Side-chain replacements in a minibinder against a DUF3574 protein

The target was a DUF3574 domain-containing protein from Alphaproteobacteria.

Target sequence: MRTLGALAVLLALSACATVEGGAACAPGSQAGTTAELYFGRNIGDRPGVTDAEWRAFLDEEVTPRFPDGLTVIDAAGQWRSRESGSIQREASKVLVIVLPGGADDRAHLDAVREAYRRRFRQEAVMLVQRPACIAF

Starting binder sequence: MKFKKLAEIEEEVGDIKINKWLYLDDEGLLEIIIRFEPLKGGEPPVQVRALEDENGNFEYKIPKGVLGLSPEEDKKIMIKIFKDALKELEEKIQ

The predicted pose of the binder on its target:
């Protein structure tokens, strides 16, 4: 009984390890990736990014790279400044994209982030990628 | 990234308030920002930027339809506006 119990525990641990890599999607859904990009709109007392400027950025830099669809969410960001230790608050946009799954997806995401950083002199654009089950 | 405001101009032309700013970033590159704010009608402000690159050239970031003309005509007129604004702003620097 002691040897059987120890073996069962080892098998259970191995089974958990073998299935950690991902779950199958339910019928009618496909495994894929979503991306979220977080765009800050203000820096100090400098004029921030307007809705018209954001729309121009979308049309020129985002839509050509992700023409199949995207969602924009208005948000308010908050973070602690490393330099001052103070809380910074900033209007922001969150771009949500279901990635097409091509080899160029990451390069397109990075190009969007760099275009925004350059256009609006921003320090960073946060990218979050998540596996997902996606149905249309 | 930190920005130093080098100059600022505020003016009104008809029913439009115009603000012009000249900033220097911490890499030594200029940024010109111009905002057009209609004072009547409740329409949102329109804002445009010109960004100096490492070669001393400006890249102009102009939203579509900013002047209500074709994209080509809007861009040509806005580039001229930026060039005039830069001269004006540079005269304001200490």
């Amino acid at each position: 009984m002691r040897t059987l119990g120890a073996l069962a525990v080892l098998l259970a641990l191995s089974a958990c390890a073998t299935v950690e890599g991902g779950a199958a999607c339910a019928p009618g859904s496909q495994a894929g990736t979503t991306a979220e990009l977080y765009f800050g709109r203000n820096i100090g007392d400098r004029p921030g990014v307007t809705d018209a400027e954001w729309r121009a950025f979308l049309d020129e830099e985002v839509t050509p790279r992700f023409p199949d669809g995207l969602t924009v969410i208005d948000a308010a960001g908050q973070w602690r400044s490393r330099e001052s230790g103070s809380i910074q608050r900033e209007a922001s946009k969150v771009l949500v994209i279901v990635l097409p799954g091509g080899a160029d997806d990451r390069a397109h995401l990075d190009a969007v982030r760099e275009a925004y950083r350059r256009r609006f002199r921003q320090e960073a654009v946060m990218l979050v990628q998540r596996p997902a089950c996606i149905a249309f | 990234m930190k920005f130093k405001k080098l100059a600022e101009i505020e003016e009104e032309v008809g029913d439009i308030k115009i603000n012009k700013w000249l900033y220097l970033d911490d890499e030594g590159l200029l940024e010109i920002i111009i905002r057009f704010e209609p004072l009547k009608g409740g329409e949102p402000p329109v804002q445009v930027r010109a960004l100096e690159d490492e070669n001393g050239n400006f890249e102009y970031k102009i939203p579509k339809g900013v002047l209500g003309l074709s994209p080509e005509e809007d861009k040509k007129i806005m580039i001229k506006i930026f060039k005039d604004a830069l001269k004006e702003l540079e005269e304001k620097i200490q």

All structures and outcomes described here were predicted by computation, and none was measured in an experiment.

The first variant put threonine in place of the binder's Gln47 and tyrosine in place of Arg49. Gln47 had hydrogen-bonded to the target's Gly48 backbone and Glu53, while Arg49 had bonded to the target backbone at Pro47 and Gly48, paired with Glu53 and rested against Phe120. The variant ranked far lower than its parent, the starting design. No reliable binding arrangement emerged, perhaps because so many polar contacts were disturbed together.

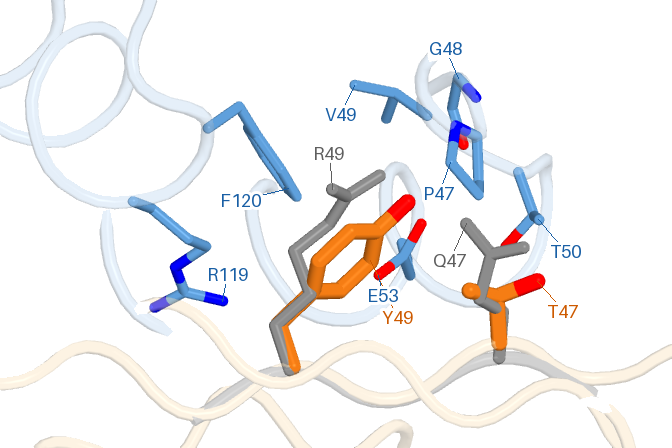
Tyr49 and Thr47 laid onto the parent's pose near target Pro47, Gly48 and Glu53, with old side chains gray, new ones orange and target residues blue. Throughout, dashed lines are the polar contacts of just the one model drawn; the text counts only contacts that most of the models share.

Next came phenylalanine in place of the binder's Trp21, which lay against target Pro47. The ranking was essentially unchanged, and tryptophan stayed. Phenylalanine met the same proline, suggesting that a smaller ring sufficed.

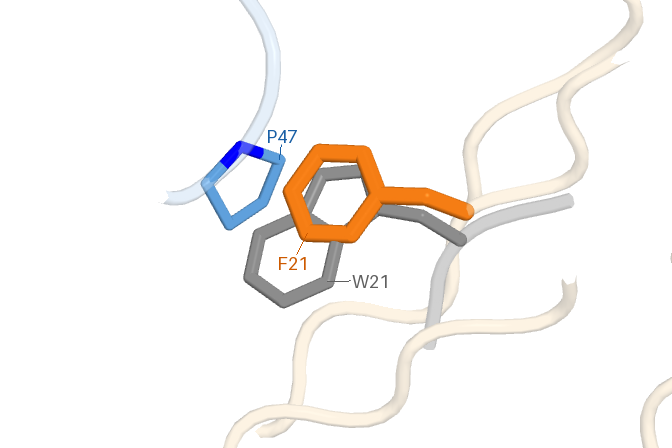
Phenylalanine in place of Trp21, beside target Pro47.

Valine in place of the binder's Gln47 was combined with leucine in place of Val48. The glutamine had touched target Gly48, Thr50 and Glu53, whereas Val48 had no consistent partner. The modelled interaction became much weaker. Val47 still reached Thr50 and Glu53 without the hydrogen bonds, and Leu48 made no lasting contact, so either replacement could have been responsible.

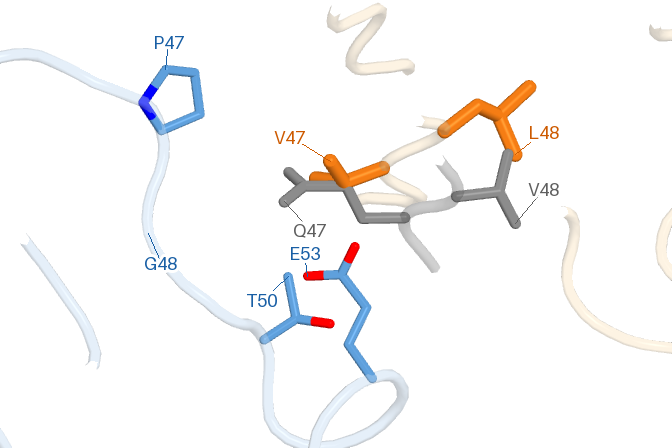
Val47 and Leu48 with target Pro47, Gly48, Thr50 and Glu53.

Another variant had lysine in place of the binder's Arg49, the partner of target Glu53, and glutamate in place of Lys64, a loop residue without regular target contact. It ranked far lower, and the binder could not be placed with confidence. Lysine retains the charge but lacks arginine's flat, branched hydrogen-bonding group, a plausible cause, although Glu64 may have contributed.

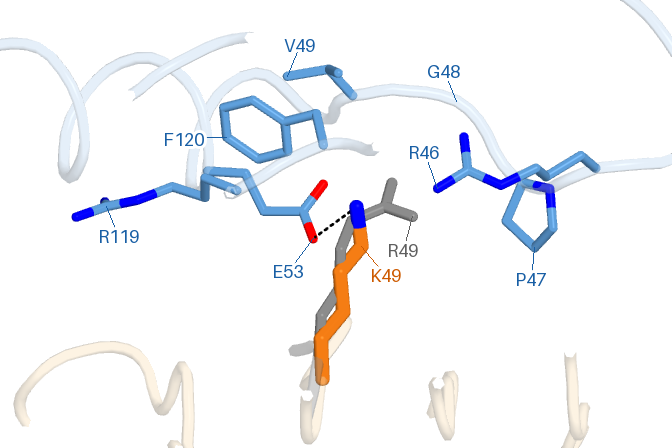
Lysine in place of Arg49, near target Pro47, Gly48, Glu53 and Phe120.

Glutamate was tried in place of the binder's Leu30, whose backbone hydrogen-bonded to target Arg121. Predicted affinity stayed about level, and the parent was kept. The bond persisted, as might be expected of one that did not use the binder's side chain.

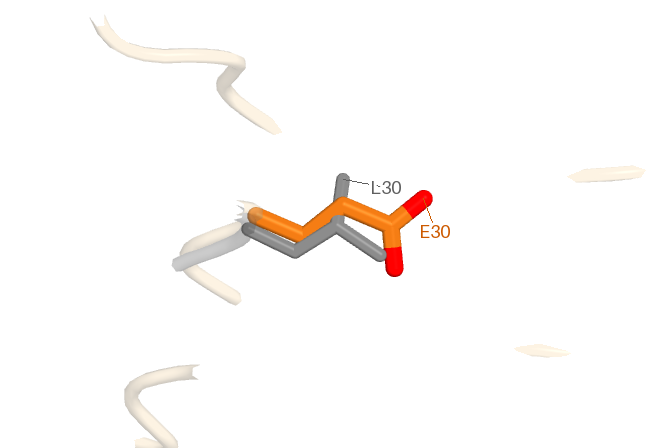
Glutamate in place of Leu30, with no target residue near enough to be drawn.

Tryptophan in place of the binder's Ile33 came with aspartate in place of Ile62. Ile33 had rested on target Pro47, and Ile62 had no steady partner. The pair was expected to reduce affinity sharply. With no dependable complex predicted, crowding by tryptophan and disturbance of the binder's loop by aspartate both remained guesses.

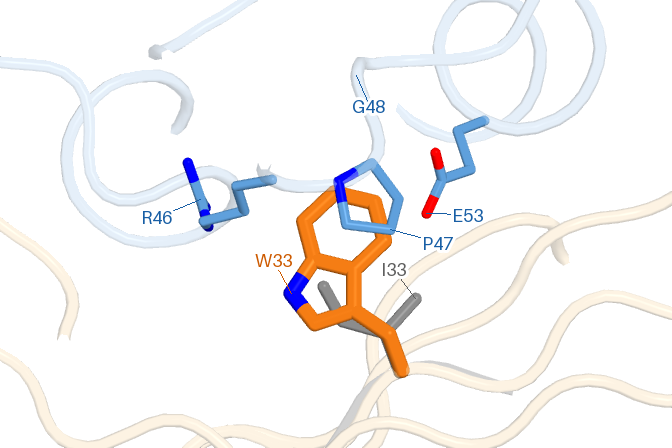
Tryptophan in place of Ile33, laid onto the parent's pose near target Arg46, Pro47 and Gly48.

Leucine then went in place of the binder's Arg49, which had linked the target's backbone, Glu53 and Phe120. This variant ranked far below the parent and had no well-defined binding position. As a single replacement, it showed that position 49 mattered in itself, probably because a hydrocarbon side chain could supply neither the hydrogen bonds nor the salt bridge.

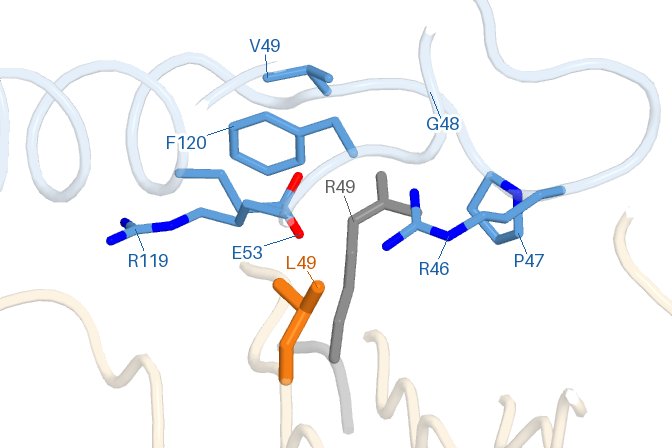
Leucine in place of Arg49, with target Pro47, Gly48, Glu53 and Phe120.

Methionine was tested in place of the binder's Tyr23, which lay across target Arg46 and Pro47. The ranking hardly moved, and tyrosine was retained. Met23 kept only the contact with Arg46, while the binder's Leu29 gained a backbone hydrogen bond to target Arg121, which may have made up the difference.

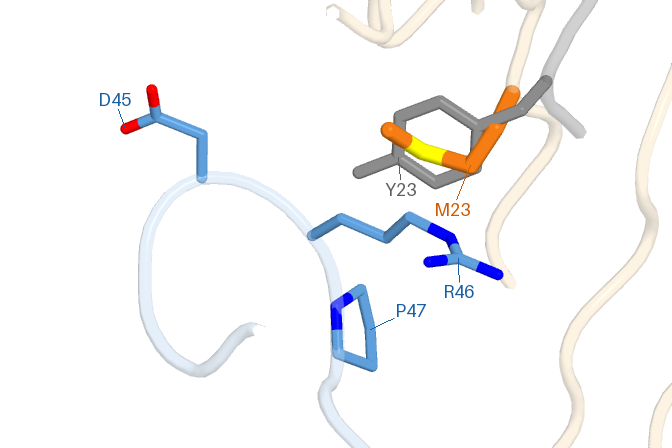
Methionine in place of Tyr23, with target Asp45, Arg46 and Pro47.

The binder next received lysine in place of Gln47, which had hydrogen-bonded to target Gly48 and Glu53, and glutamate in place of Val48, which had no stable contact. The modelled interaction weakened greatly. The predicted placement was too uncertain to show which new charge, if either, was the obstacle.

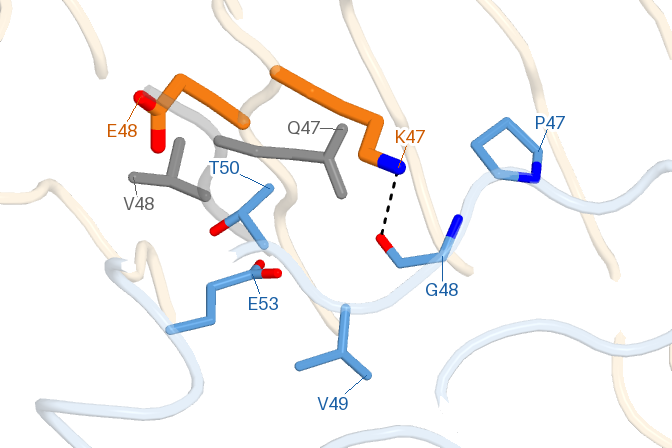
Lys47 and Glu48 near target Gly48, Thr50 and Glu53.

Tryptophan in place of the binder's Glu31 was paired with glutamine in place of Leu51. Glu31 had formed a salt bridge with target Arg46, and Leu51 had leaned on target Arg119 and Arg121. The variant ranked lower. Trp31 lay against Arg119 and Arg121, while Gln51 only grazed target Arg118. New salt bridges from the binder's Asp26 and Glu27 to Arg121 apparently did not offset the lost contacts.

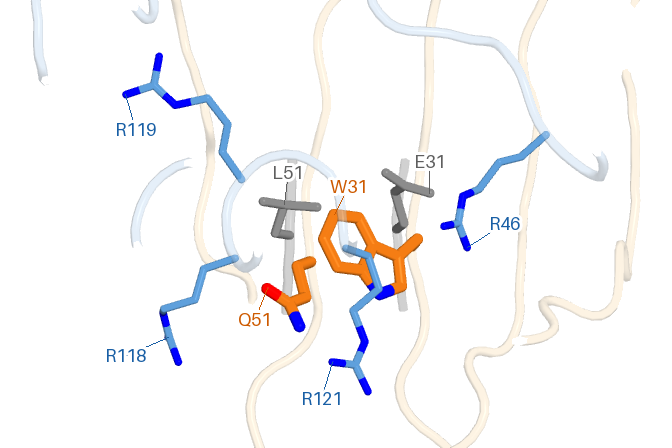
Trp31 and Gln51 among target Arg46, Arg118, Arg119 and Arg121.

Methionine in place of the binder's Leu29, which brushed target Arg121, accompanied glutamate in place of Arg49, which paired with target Glu53. Predicted affinity fell steeply, and no credible bound arrangement was found. Repulsion between the new glutamate and Glu53 was a likely cause, though the methionine's share was unknown.

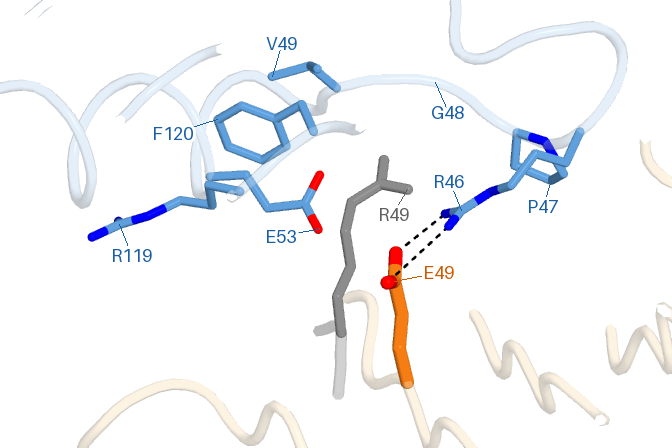
Glutamate in place of Arg49, near target Pro47, Gly48, Glu53 and Phe120.

Aspartate was put in place of the binder's Phe3, and alanine in place of Gln47. Phe3 had lain against target Ile43, Arg46 and Arg121, and Gln47 against target Thr50 and Glu53. This variant ranked higher and became the parent. Asp3 formed a salt bridge with Arg46, and the binder's Glu31 gained one with Arg121, while its Ala47 made only light contact and its Met1 left the target. An acid plausibly suited this arginine-rich patch, but neither replacement could be credited alone. Gln47's hydrogen bonds were evidently dispensable here.

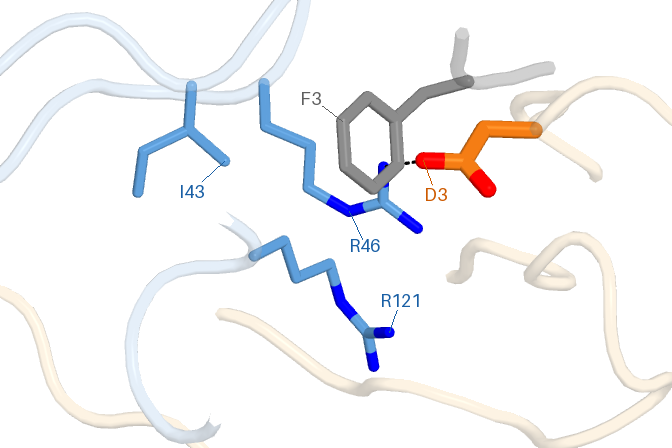
Aspartate in place of Phe3, with target Ile43, Arg46 and Arg121.

Serine followed in place of the binder's Val48, which still had no regular target contact. The modelled interaction grew stronger, and serine was carried forward. Ser48 only skimmed target Glu53, but the neighbouring Ala47 now settled against that residue, while the binder's Arg49 lost its bond to the target Pro47 backbone. A smaller side chain may have let the strand sit more favorably, though these mixed changes did not fully explain the gain.

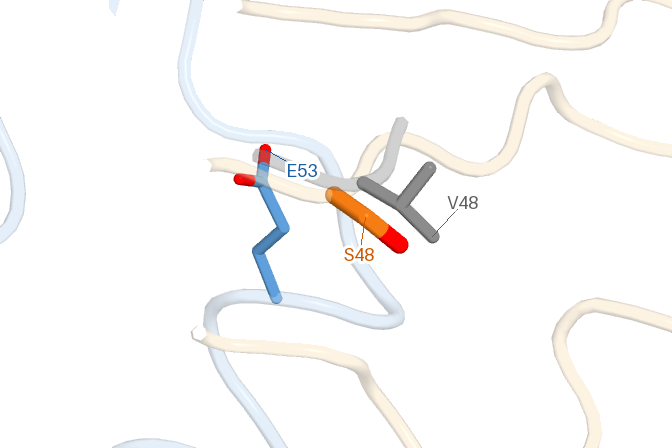
Serine in place of Val48, beside target Glu53.

Lysine in place of the binder's Met1, now without a partner, came with asparagine in place of Val46, which touched target Ala52. The variant ranked much lower. Lys1 made no lasting contact, and Asn46 still met Ala52. A polar amide may have been a poor match for that methyl group, but its effect was not isolated.

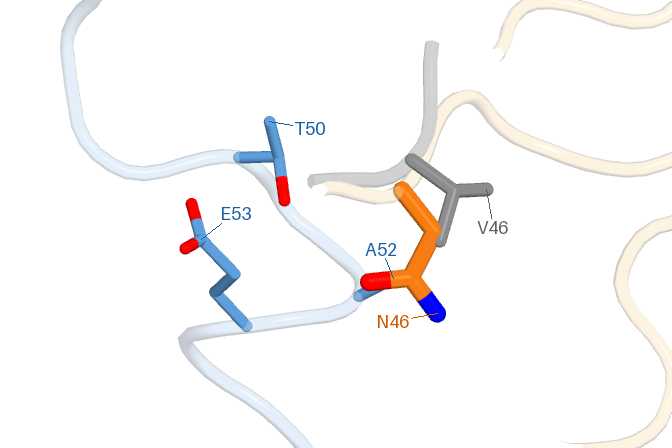
Asparagine in place of Val46, near target Thr50, Ala52 and Glu53.

Asparagine was also tried in place of the binder's Ser48, which lightly touched target Glu53. It was expected to reduce affinity greatly, so serine remained. Asn48 had no consistent contact, and the binder's Asp3 now lay near the like-charged target Asp45. The larger side chain may have shifted the binder's seating, which would also fit the earlier variants carrying leucine or glutamate here.

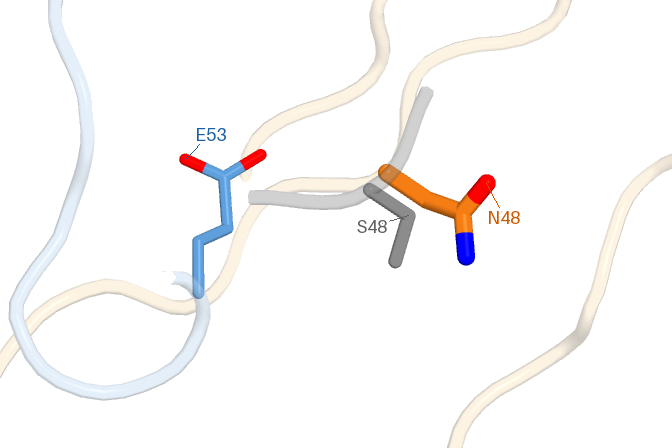
Asparagine in place of Ser48, beside target Glu53.

Asparagine in place of the binder's Glu31 was combined with phenylalanine in place of Lys61. Glu31 had paired with target Arg46 and touched Arg121, while Lys61 had lain against the likewise positive target Arg119. The pair was expected to enhance affinity, and both replacements were kept. Asn31 hydrogen-bonded to Arg46, and Phe61 rested on Arg119. The binder's Asp26 also gained a salt bridge to Arg121, and its Arg49 recovered the bond to the target Pro47 backbone. Relief of charge repulsion was a reasonable explanation, although the two replacements were never separated.

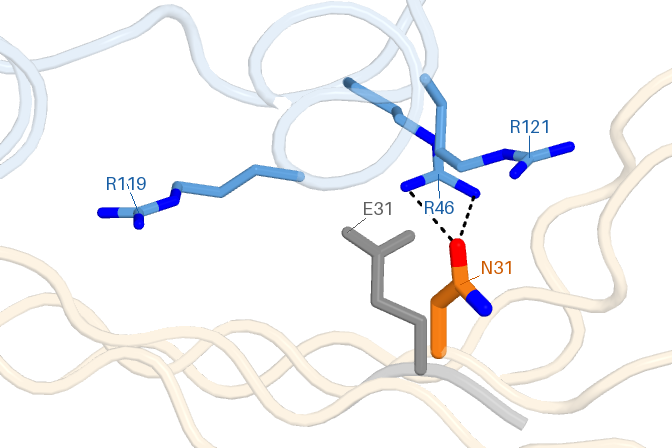
Asparagine in place of Glu31, with target Arg46, Arg119 and Arg121.

That variant was the best overall and ranked far higher than the starting design, with a confidently predicted interface. It carried Asp3, Asn31, Ala47, Ser48 and Phe61.

Final binder sequence: MKDKKLAEIEEEVGDIKINKWLYLDDEGLLNIIIRFEPLKGGEPPVASRALEDENGNFEYFIPKGVLGLSPEEDKKIMIKIFKDALKELEEKIQ

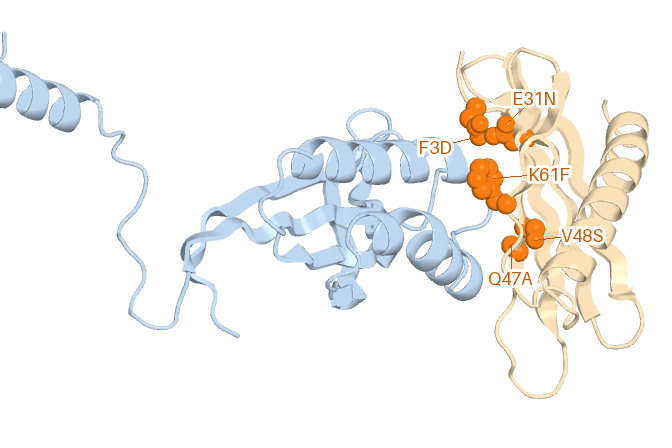
The whole final complex, with the target pale blue, the binder pale orange and side chains that differ from the start as orange spheres.

The predictions favored, above all, arginine at binder position 49, where it engaged the target's Pro47 and Gly48 backbone, Glu53 and Phe120. Every variant that replaced it ranked far lower. They also favored a design with acidic or polar partners for the target's arginines: Asp3 and Asn31 for Arg46, Asp25, Asp26 and Glu27 for Arg121, and Glu59 for Arg118. Aromatic or nonpolar binder side chains supplied the packing, with positions 21, 23 and 33 around target Pro47, Val46 on target Ala52, and Leu51 and Phe61 along target Arg119.

Small residues were favored at binder positions 47 and 48, though only serine's benefit was seen in isolation, and positions 21, 23 and 30 each tolerated the one replacement tried. The predictions argued against losing Arg49 or putting a side chain larger than valine at position 48. Less certainly, since these came in paired replacements, they disfavored tryptophan at binder positions 31 and 33 and polar amides at 46 and 51.